Researcher: The target is mitochondrial oligoribonuclease from Myxobolidae.

Target sequence: MGCESRMIWVDIEMTGLDIKRDRILEVAALITDKNLSIIAEVSQDLIVHQPREVLDGVDDWCKETHGKNGLTEESLKSEITIEQADKMLVEFLRNHTPYKKCPLAGNSVYSDKKFMEIFMPLSFDHMFHRVIDVSSISEVLIRWNPEIRFYDISKPRHRALDDIKRSVRQLRFYKKMVFDKLAQVN

Starting binder sequence: MSEKERELKELQEEFKKLLPGFIEVFKEKMSQIPPGDYEEIKKTTEKYKDMVKDFFEFYQREFELILNR

Backbone model:
């Protein structure tokens, strides 16, 4: 079915990568079809409240990055708990994807998946168990087709919706430059 | 700067950064072909031509997606 081929694109901004210490600050999501056309996206990023103690306890890179992009102040001011963000996200997913059929997609999604499993269990339960990790495709291309380069060209903005849209464009680039050519008859 | 203008500028910078990589790969592949092997030269130049064409079409389409919103 067409809906089962959809991809759930999520990006999570976190205070760090340690699930015991670190916490989610921002979540954004969008849905694409199998051709990477955007079908739906959250109307605005879900900024999750974290207390000053959590935000002050991060390393210098996180303080500088999230201070410069405004995320630290937005997190302090937000009234949205992680549980509320999970409920809002899973409702969005249910409106656009069938239960347990559509994979989580993104760039370097291992940490995103771990954090969602712990902190956003409703949304995690909705997704298929496999992932589409654009960074894995990048690593294969680095080894086999280095002429097809996307990985060196831009730094993430570290705001979730902008980062998702760049990841979708990256996979569209790979689709055009690699996968669509496999079907061509010349 | 509007959001659309920012997206377009970001796309321009992406294009500028990626394009030299195609040139460098082509130079490397051409240097590996024996000088008299015209069949391999022809095959290599046609493949590079197709890659560059697809690269330009990709970015033309990405620009159109932003401009048409």
């Amino acid at each position: 079915m067409g809906c089962e081929s959809r991809m759930i694109w999520v990006d999570i901004e976190m205070t760090g990568l340690d699930i015991k210490r670190d916490r989610i600050l921002e979540v954004a999501a969008l849905i694409t079809d199998k051709n990477l056309s955007i079908i739906a996206e959250v109307s605005q990023d879900l900024i999750v409240h974290q207390p000053r103690e959590v935000l002050d306890g991060v390393d210098d890179w996180c303080k500088e990055t999230h201070g410069k992009n405004g995320l630290t102040e937005e997190s302090l001011k937000s009234e949205i708990t992680i549980e509320q963000a999970d409920k809002m996200l899973v409702e969005f997913l249910r409106n656009h994807t069938p239960y347990k059929k559509c994979p989580l997609a993104g760039n370097s999604v291992y940490s995103d998946k771990k954090f969602m499993e712990i902190f956003m269990p409703l949304s995690f339960d909705h997704m298929f168990h496999r992932v589409i990790d654009v960074s894995s495709i990048s690593e294969v291309l680095i080894r086999w087709n280095p002429e097809i380069r996307f990985y060196d060209i831009s730094k993430p903005r570290h705001r979730a919706l902008d980062d998702i849209k760049r990841s979708v464009r990256q996979l569209r680039f790979y689709k055009k430059m690699v996968f669509d050519k496999l079907a061509q008859v010349n | 700067m509007s959001e659309k203008e920012r997206e377009l500028k970001e796309l321009q910078e992406e294009f500028k950064k990626l394009l030299p990589g195609f040139i460098e790969v082509f130079k490397e592949k051409m240097s590996q072909i024996p000088p008299g092997d015209y069949e391999e030269i022809k095959k290599t130049t046609e493949k590079y031509k197709d890659m560059v064409k697809d690269f330009f079409e990709f970015y033309q389409r990405e620009f159109e997606l932003i401009l048409n919103r």

Modeller: All structures and binding effects here are computed rather than measured.

Researcher: The first trial gives the binder histidine in place of Arg6, tyrosine in place of Leu11, leucine in place of Glu14 and leucine in place of Phe58. Before I order it, does it hurt binding?

Modeller: Yes, predicted binding suffers badly, with no reliable pose. Originally, Arg6 and Glu14 form salt bridges with the target's Asp162 and Arg169, Leu11 touches Arg169, and Phe58 rests against target Arg169, Arg172, Phe173 and Lys176. Any of these changes could matter. The starting design remains the baseline.

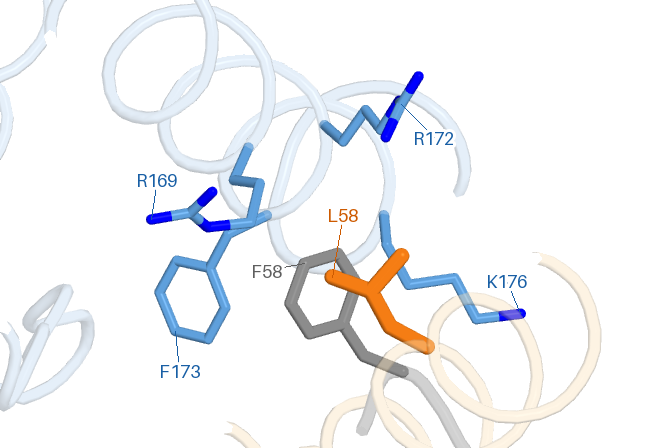
Leucine in place of Phe58 near target Arg169, Arg172, Phe173 and Lys176, with the old side chain gray, the new one orange and target residues blue. Only one of the repeated predictions is pictured each time, with dashes for its possible hydrogen bonds; the text goes by what most predictions agree on, which may be fewer bonds.

Researcher: Predict the consequence of tryptophan in place of Phe22, histidine in place of Val25 and glutamine in place of Met51.

Modeller: Probably no change in engagement, so the baseline stands. Tryptophan keeps the contact with target Met177 and adds Ile148, histidine touches target Glu147 as valine does, and glutamine only grazes it. Small gains and losses may cancel.

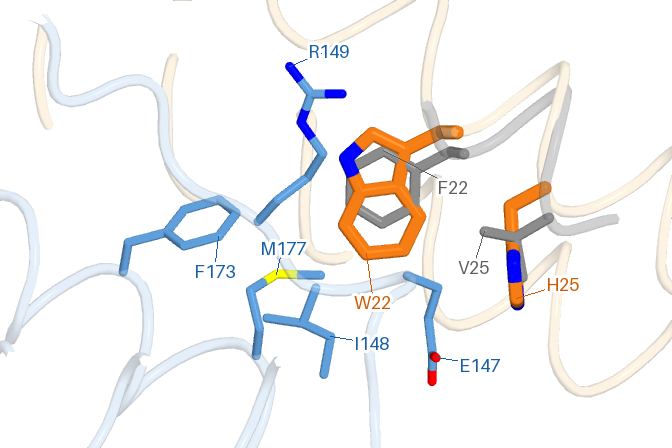
Tryptophan in place of Phe22 and histidine in place of Val25, near target Glu147, Ile148 and Met177.

Researcher: What happens when the binder carries asparagine in place of Leu18?

Modeller: Predicted binding improves greatly, making this the baseline. Leucine, in the first helix, lies against Arg149 and Phe150 of a target loop. Asparagine touches that loop's Phe150 and Tyr151 and hydrogen-bonds to its Asp152 backbone. Exposed loop backbone offers polar partners that leucine's side chain cannot satisfy, which likely explains the gain.

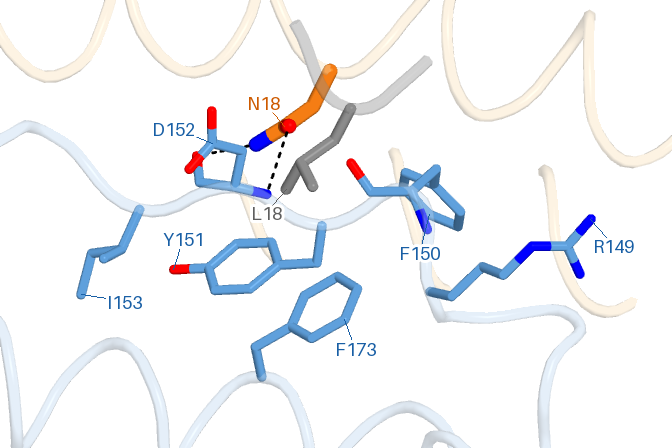
Asparagine in place of Leu18, near target Phe150, Tyr151 and Asp152.

Researcher: Would a variant with threonine in place of Ser2 outcompete the baseline?

Modeller: Plausibly not; they are predicted to be evenly matched. Neither residue, at the binder's tip, makes a lasting target contact. Serine stays.

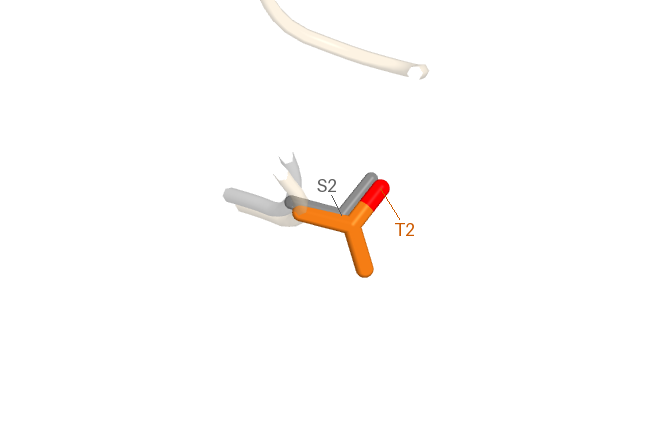
Threonine in place of Ser2, with no target residue close enough to draw.

Researcher: Does serine in place of Asn18 hurt binding?

Modeller: No, it is predicted to be essentially neutral. Serine loses target Tyr151 but keeps Phe150 and the Asp152 backbone bond, suggesting that this bond matters more than the extra packing. Asparagine stays.

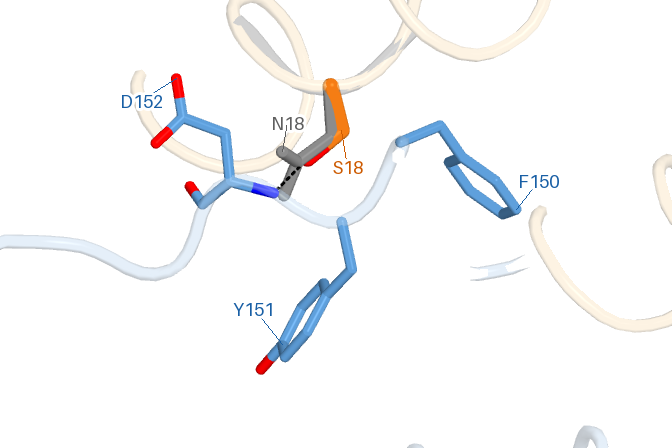
Serine in place of Asn18, near target Phe150, Tyr151 and Asp152.

Researcher: What do you predict for proline in place of Glu28, phenylalanine in place of Met51, leucine in place of Phe55 and glycine in place of Glu62?

Modeller: Probably far weaker engagement, with no dependable pose, so all are dropped. In the baseline, Glu28 and Glu62 pair with target Arg149 and Arg172, while Met51 and Phe55 touch target Met177. Proline and glycine remove those charges and may destabilize both helices, though no substitution is isolated.

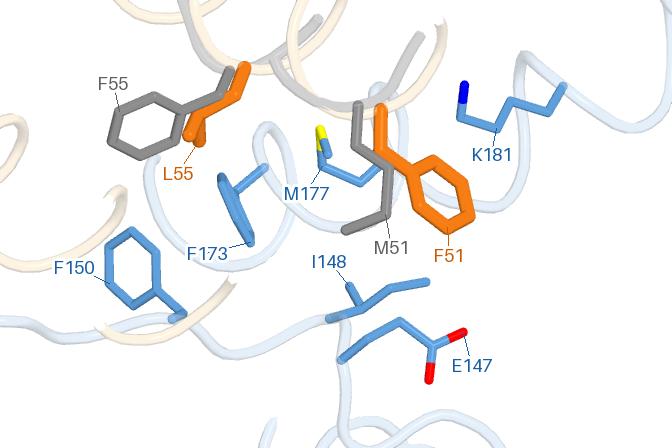
Phenylalanine in place of Met51 and leucine in place of Phe55, near target Glu147, Phe150 and Met177.

Researcher: What happens with glutamine in place of Lys17, tyrosine in place of Phe22 and methionine in place of Arg69?

Modeller: Predicted binding deteriorates sharply, so the baseline holds. Glutamine gives up lysine's salt bridge with target Asp152 and touches Ile153 instead. Tyrosine contacts target Met177 rather than Phe150. Methionine removes a like charge near target Lys165 but finds no partner. The weakened hold on the loop may be responsible.

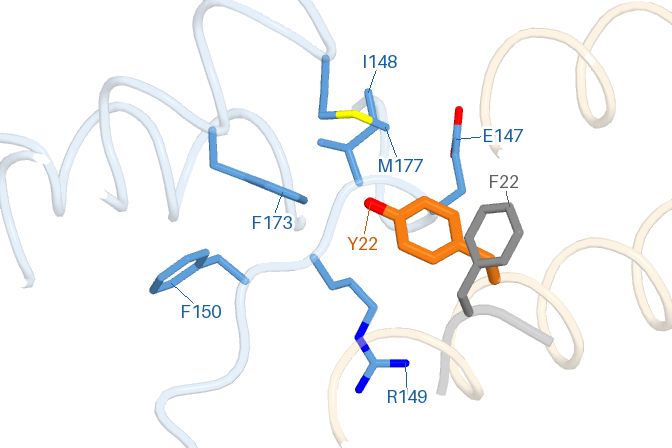
Tyrosine in place of Phe22, near target Phe150 and Met177.

Researcher: Would leucine in place of Lys9, arginine in place of Pro20 and glutamate in place of Arg61 outcompete the baseline?

Modeller: Yes, the prediction is better, and all are carried forward. Arg61 has no steady partner, whereas glutamate pairs with Lys176 on the target's positively charged helix. Positions 9 and 20 stay off the target, but removing proline may steady the first helix, so the credit cannot be assigned.

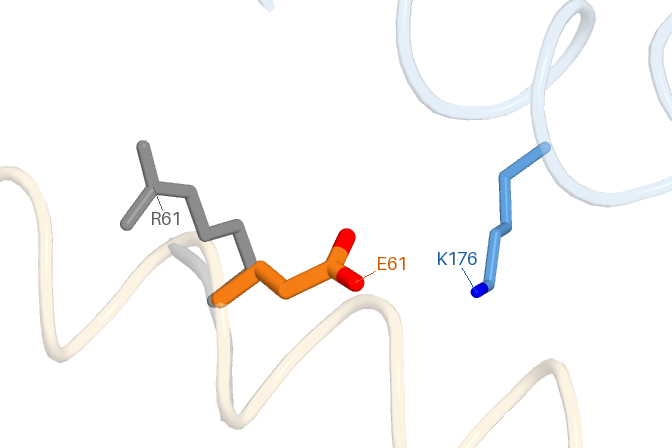
Glutamate in place of Arg61, near target Lys176.

Researcher: Before I order isoleucine in place of Arg6, glutamine in place of Phe58, lysine in place of Tyr59 and glutamine in place of Glu62, do they hurt binding?

Modeller: Yes, predicted binding suffers severely, and no convincing pose emerges. Tyr59 only brushes the target, and Arg6 sits near the like-charged target Arg157. The likelier costs are Phe58's broad packing and Glu62's salt bridge with target Arg172. None is kept.

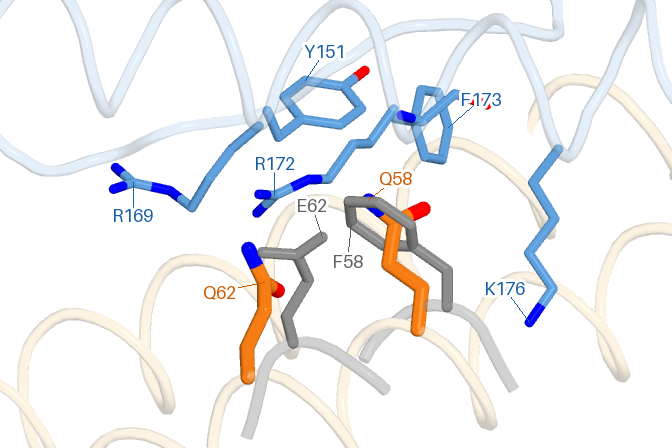
Glutamines in place of Phe58 and Glu62, near target Arg169, Arg172, Phe173 and Lys176.

Researcher: Predict the consequence of proline in place of Glu61.

Modeller: Probably much weaker engagement, so glutamate stays. The salt bridge with target Lys176 disappears and the pose shifts. Arginine lacks that bridge too, so proline likely does further damage by distorting the helix carrying Phe58 and Glu62.

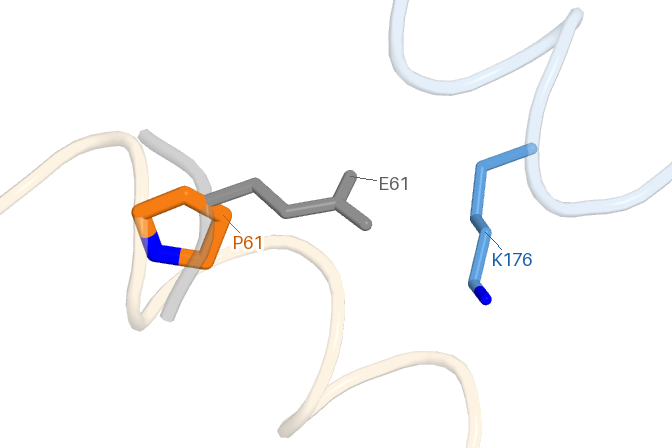
Proline in place of Glu61, near target Lys176.

Researcher: What happens with leucine in place of Asn18, tyrosine in place of Asp54 and phenylalanine in place of Tyr59?

Modeller: Binding probably deteriorates, leaving the baseline unchanged. Leucine packs against target Phe150, Ile153 and Phe173 but loses the Asp152 backbone bond. Tyrosine trades a salt bridge with target Lys181 for wider packing and a hydrogen bond to Gln184, while phenylalanine makes no steady contact. Extra packing apparently fails to repay the lost interactions.

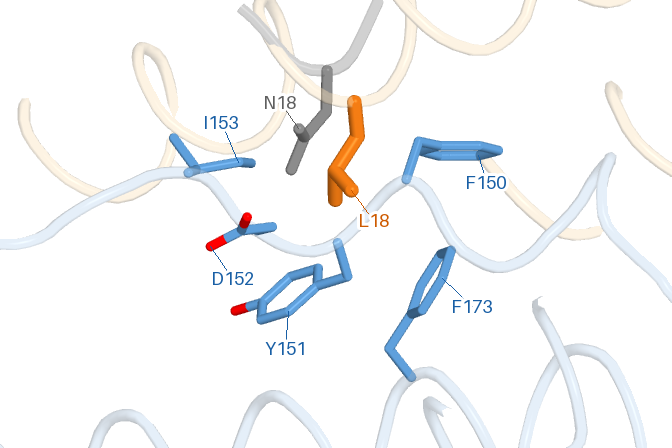
Leucine in place of Asn18, near target Phe150, Asp152, Ile153 and Phe173.

Researcher: Would glutamine in place of Glu7, valine in place of Leu11, glutamate in place of Tyr48 and glutamate in place of Asp54 outcompete the baseline?

Modeller: No, the variant is predicted to lose and is set aside. Positions 7 and 11 keep their contacts, and position 48 loses a faint one with target Glu147. The longer acid at 54 pairs with target Lys176 instead of Lys181. The pose shifts and binder Asn18 loses its backbone bond, which may explain the decline.

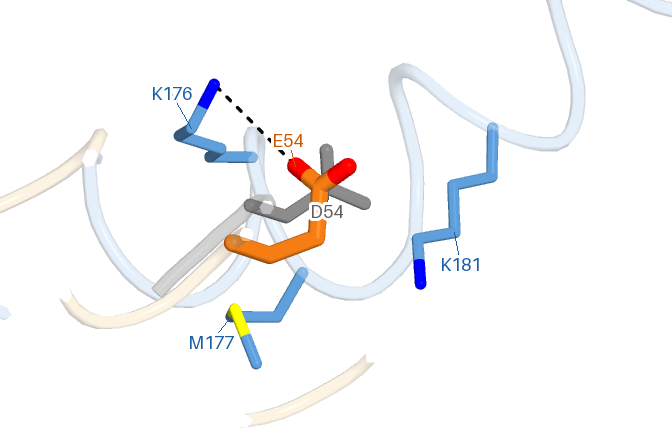
Glutamate in place of Asp54, near target Lys176, Met177 and Lys181.

Researcher: Does binding suffer with aspartate in place of Glu7, leucine in place of Phe22, tryptophan in place of Phe58 and leucine in place of Glu62?

Modeller: Yes, heavily in the prediction, which finds no trustworthy pose. Glu7 only skims the target, but Phe22 touches target Phe150, and Phe58 and Glu62 hold the target's helix. Tryptophan may fit poorly there, and leucine cannot form a salt bridge with target Arg172. The baseline stands.

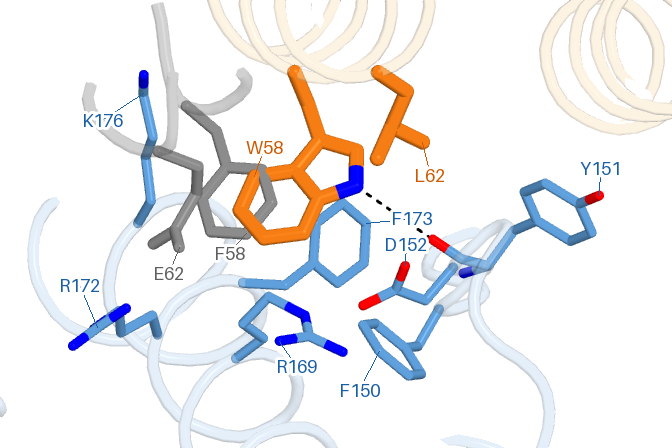
Tryptophan in place of Phe58 and leucine in place of Glu62, near target Arg169, Arg172, Phe173 and Lys176.

Researcher: Predict the consequence of threonine in place of Glu3, glutamine in place of Val25, alanine in place of Ser31 and serine in place of Gln32.

Modeller: Probably stronger engagement, and this becomes the baseline. Glutamine keeps valine's packing against target Glu147 and Phe150 and adds hydrogen bonds to their backbone. Threonine removes a like charge near target Asp162, while positions 31 and 32 stay off the target. The new bonds are a plausible cause, though not isolated.

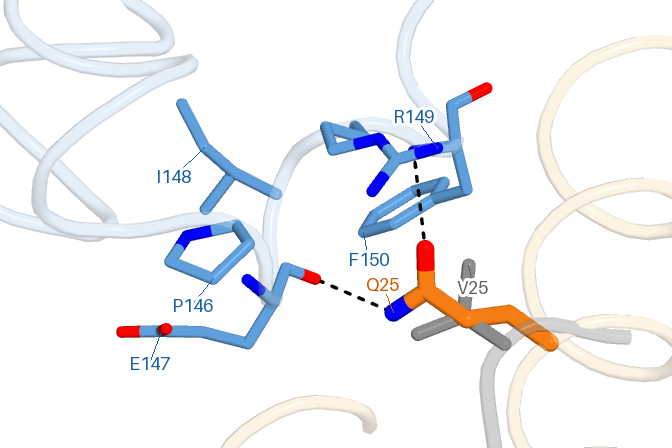
Glutamine in place of Val25, near target Glu147 and Phe150.

Researcher: What happens with proline in place of Asn18, valine in place of Gln25 and serine in place of Asp54?

Modeller: Predicted binding deteriorates greatly, so none is kept. Proline and valine still touch the target loop but lose the bonds to its backbone, and proline may bend the helix. Serine reduces the salt bridge with target Lys181 to a hydrogen bond. Each could contribute.

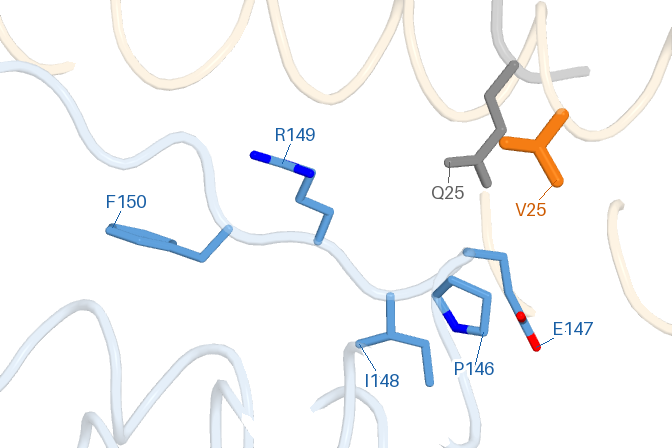
Valine in place of Gln25, near target Glu147 and Phe150.

Researcher: Would aspartate in place of Glu10, glutamate in place of Phe58 and glutamine in place of Glu61 outcompete the baseline?

Modeller: No, the variant is predicted to lose badly, with no credible pose, and is dropped. Glu10 pairs with target Arg157 and Arg166, which shorter aspartate may struggle to reach, and glutamine removes the charge facing target Lys176. Even among positive residues, an acid may be a poor replacement for Phe58's ring.

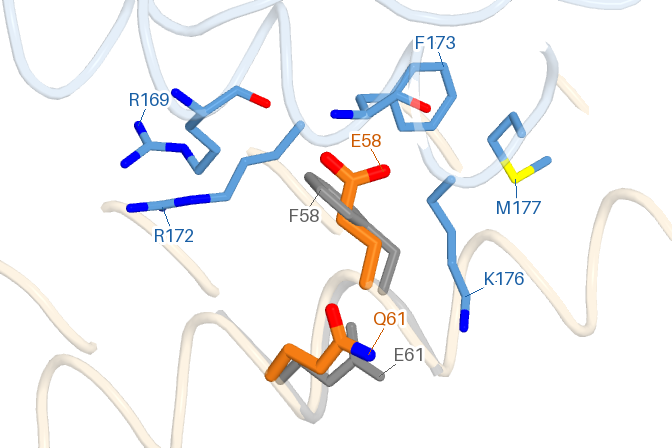
Glutamate in place of Phe58 and glutamine in place of Glu61, laid onto the baseline pose near target Arg169, Arg172, Phe173 and Lys176.

Researcher: Before I order threonine in place of Ile41, does it hurt binding?

Modeller: No, it is predicted to be essentially neutral. Neither side chain at this second-helix position holds a target contact, and isoleucine stays.

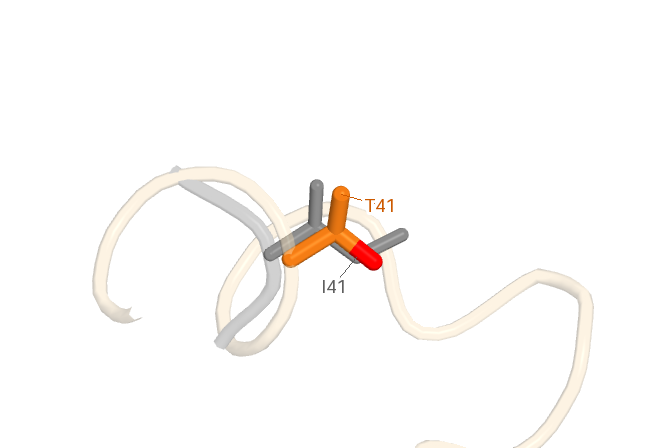
Threonine in place of Ile41, with no target residue close enough to draw.

Researcher: Which design is best overall?

Modeller: The baseline from the fourteenth trial, predicted to bind far better than the start, with a confidently modelled interface. Its substitutions give it Thr3, Leu9, Asn18, Arg20, Gln25, Ala31, Ser32 and Glu61.

Final binder sequence: MSTKERELLELQEEFKKNLRGFIEQFKEKMASIPPGDYEEIKKTTEKYKDMVKDFFEFYQEEFELILNR

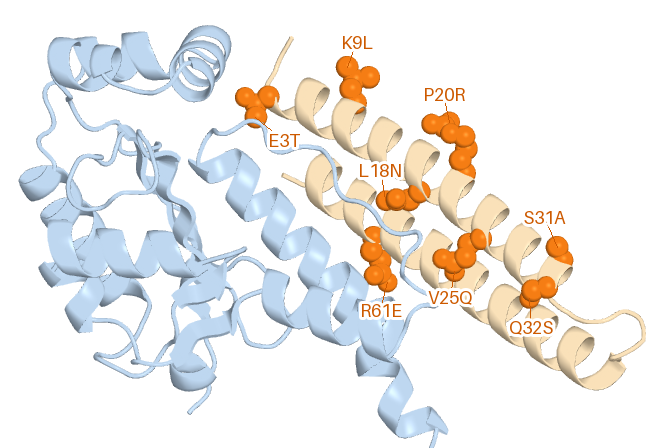
The final complex, with the target pale blue, the binder pale orange and side chains that differ from the start as orange spheres.

Researcher: What does this target want from a binder?

Modeller: Along the target loop from Glu147 to Ile153, the predictions favor polar side chains that hydrogen-bond to backbone: asparagine or serine at binder position 18, the clearest gain, and probably glutamine at 25. Binder Lys17 and Phe22 support them through target Asp152 and Phe150.

Against the target's positively charged helix and the residues beyond it, they favor phenylalanine at binder position 58, with acids at 10, 14, 54, 57, 61 and 62. That evidence comes mostly from combined substitutions or modelled contacts alone.

They disfavor proline within the binder's helices, leucine at 18, and combinations that replace Phe58 or remove the charge from Glu62.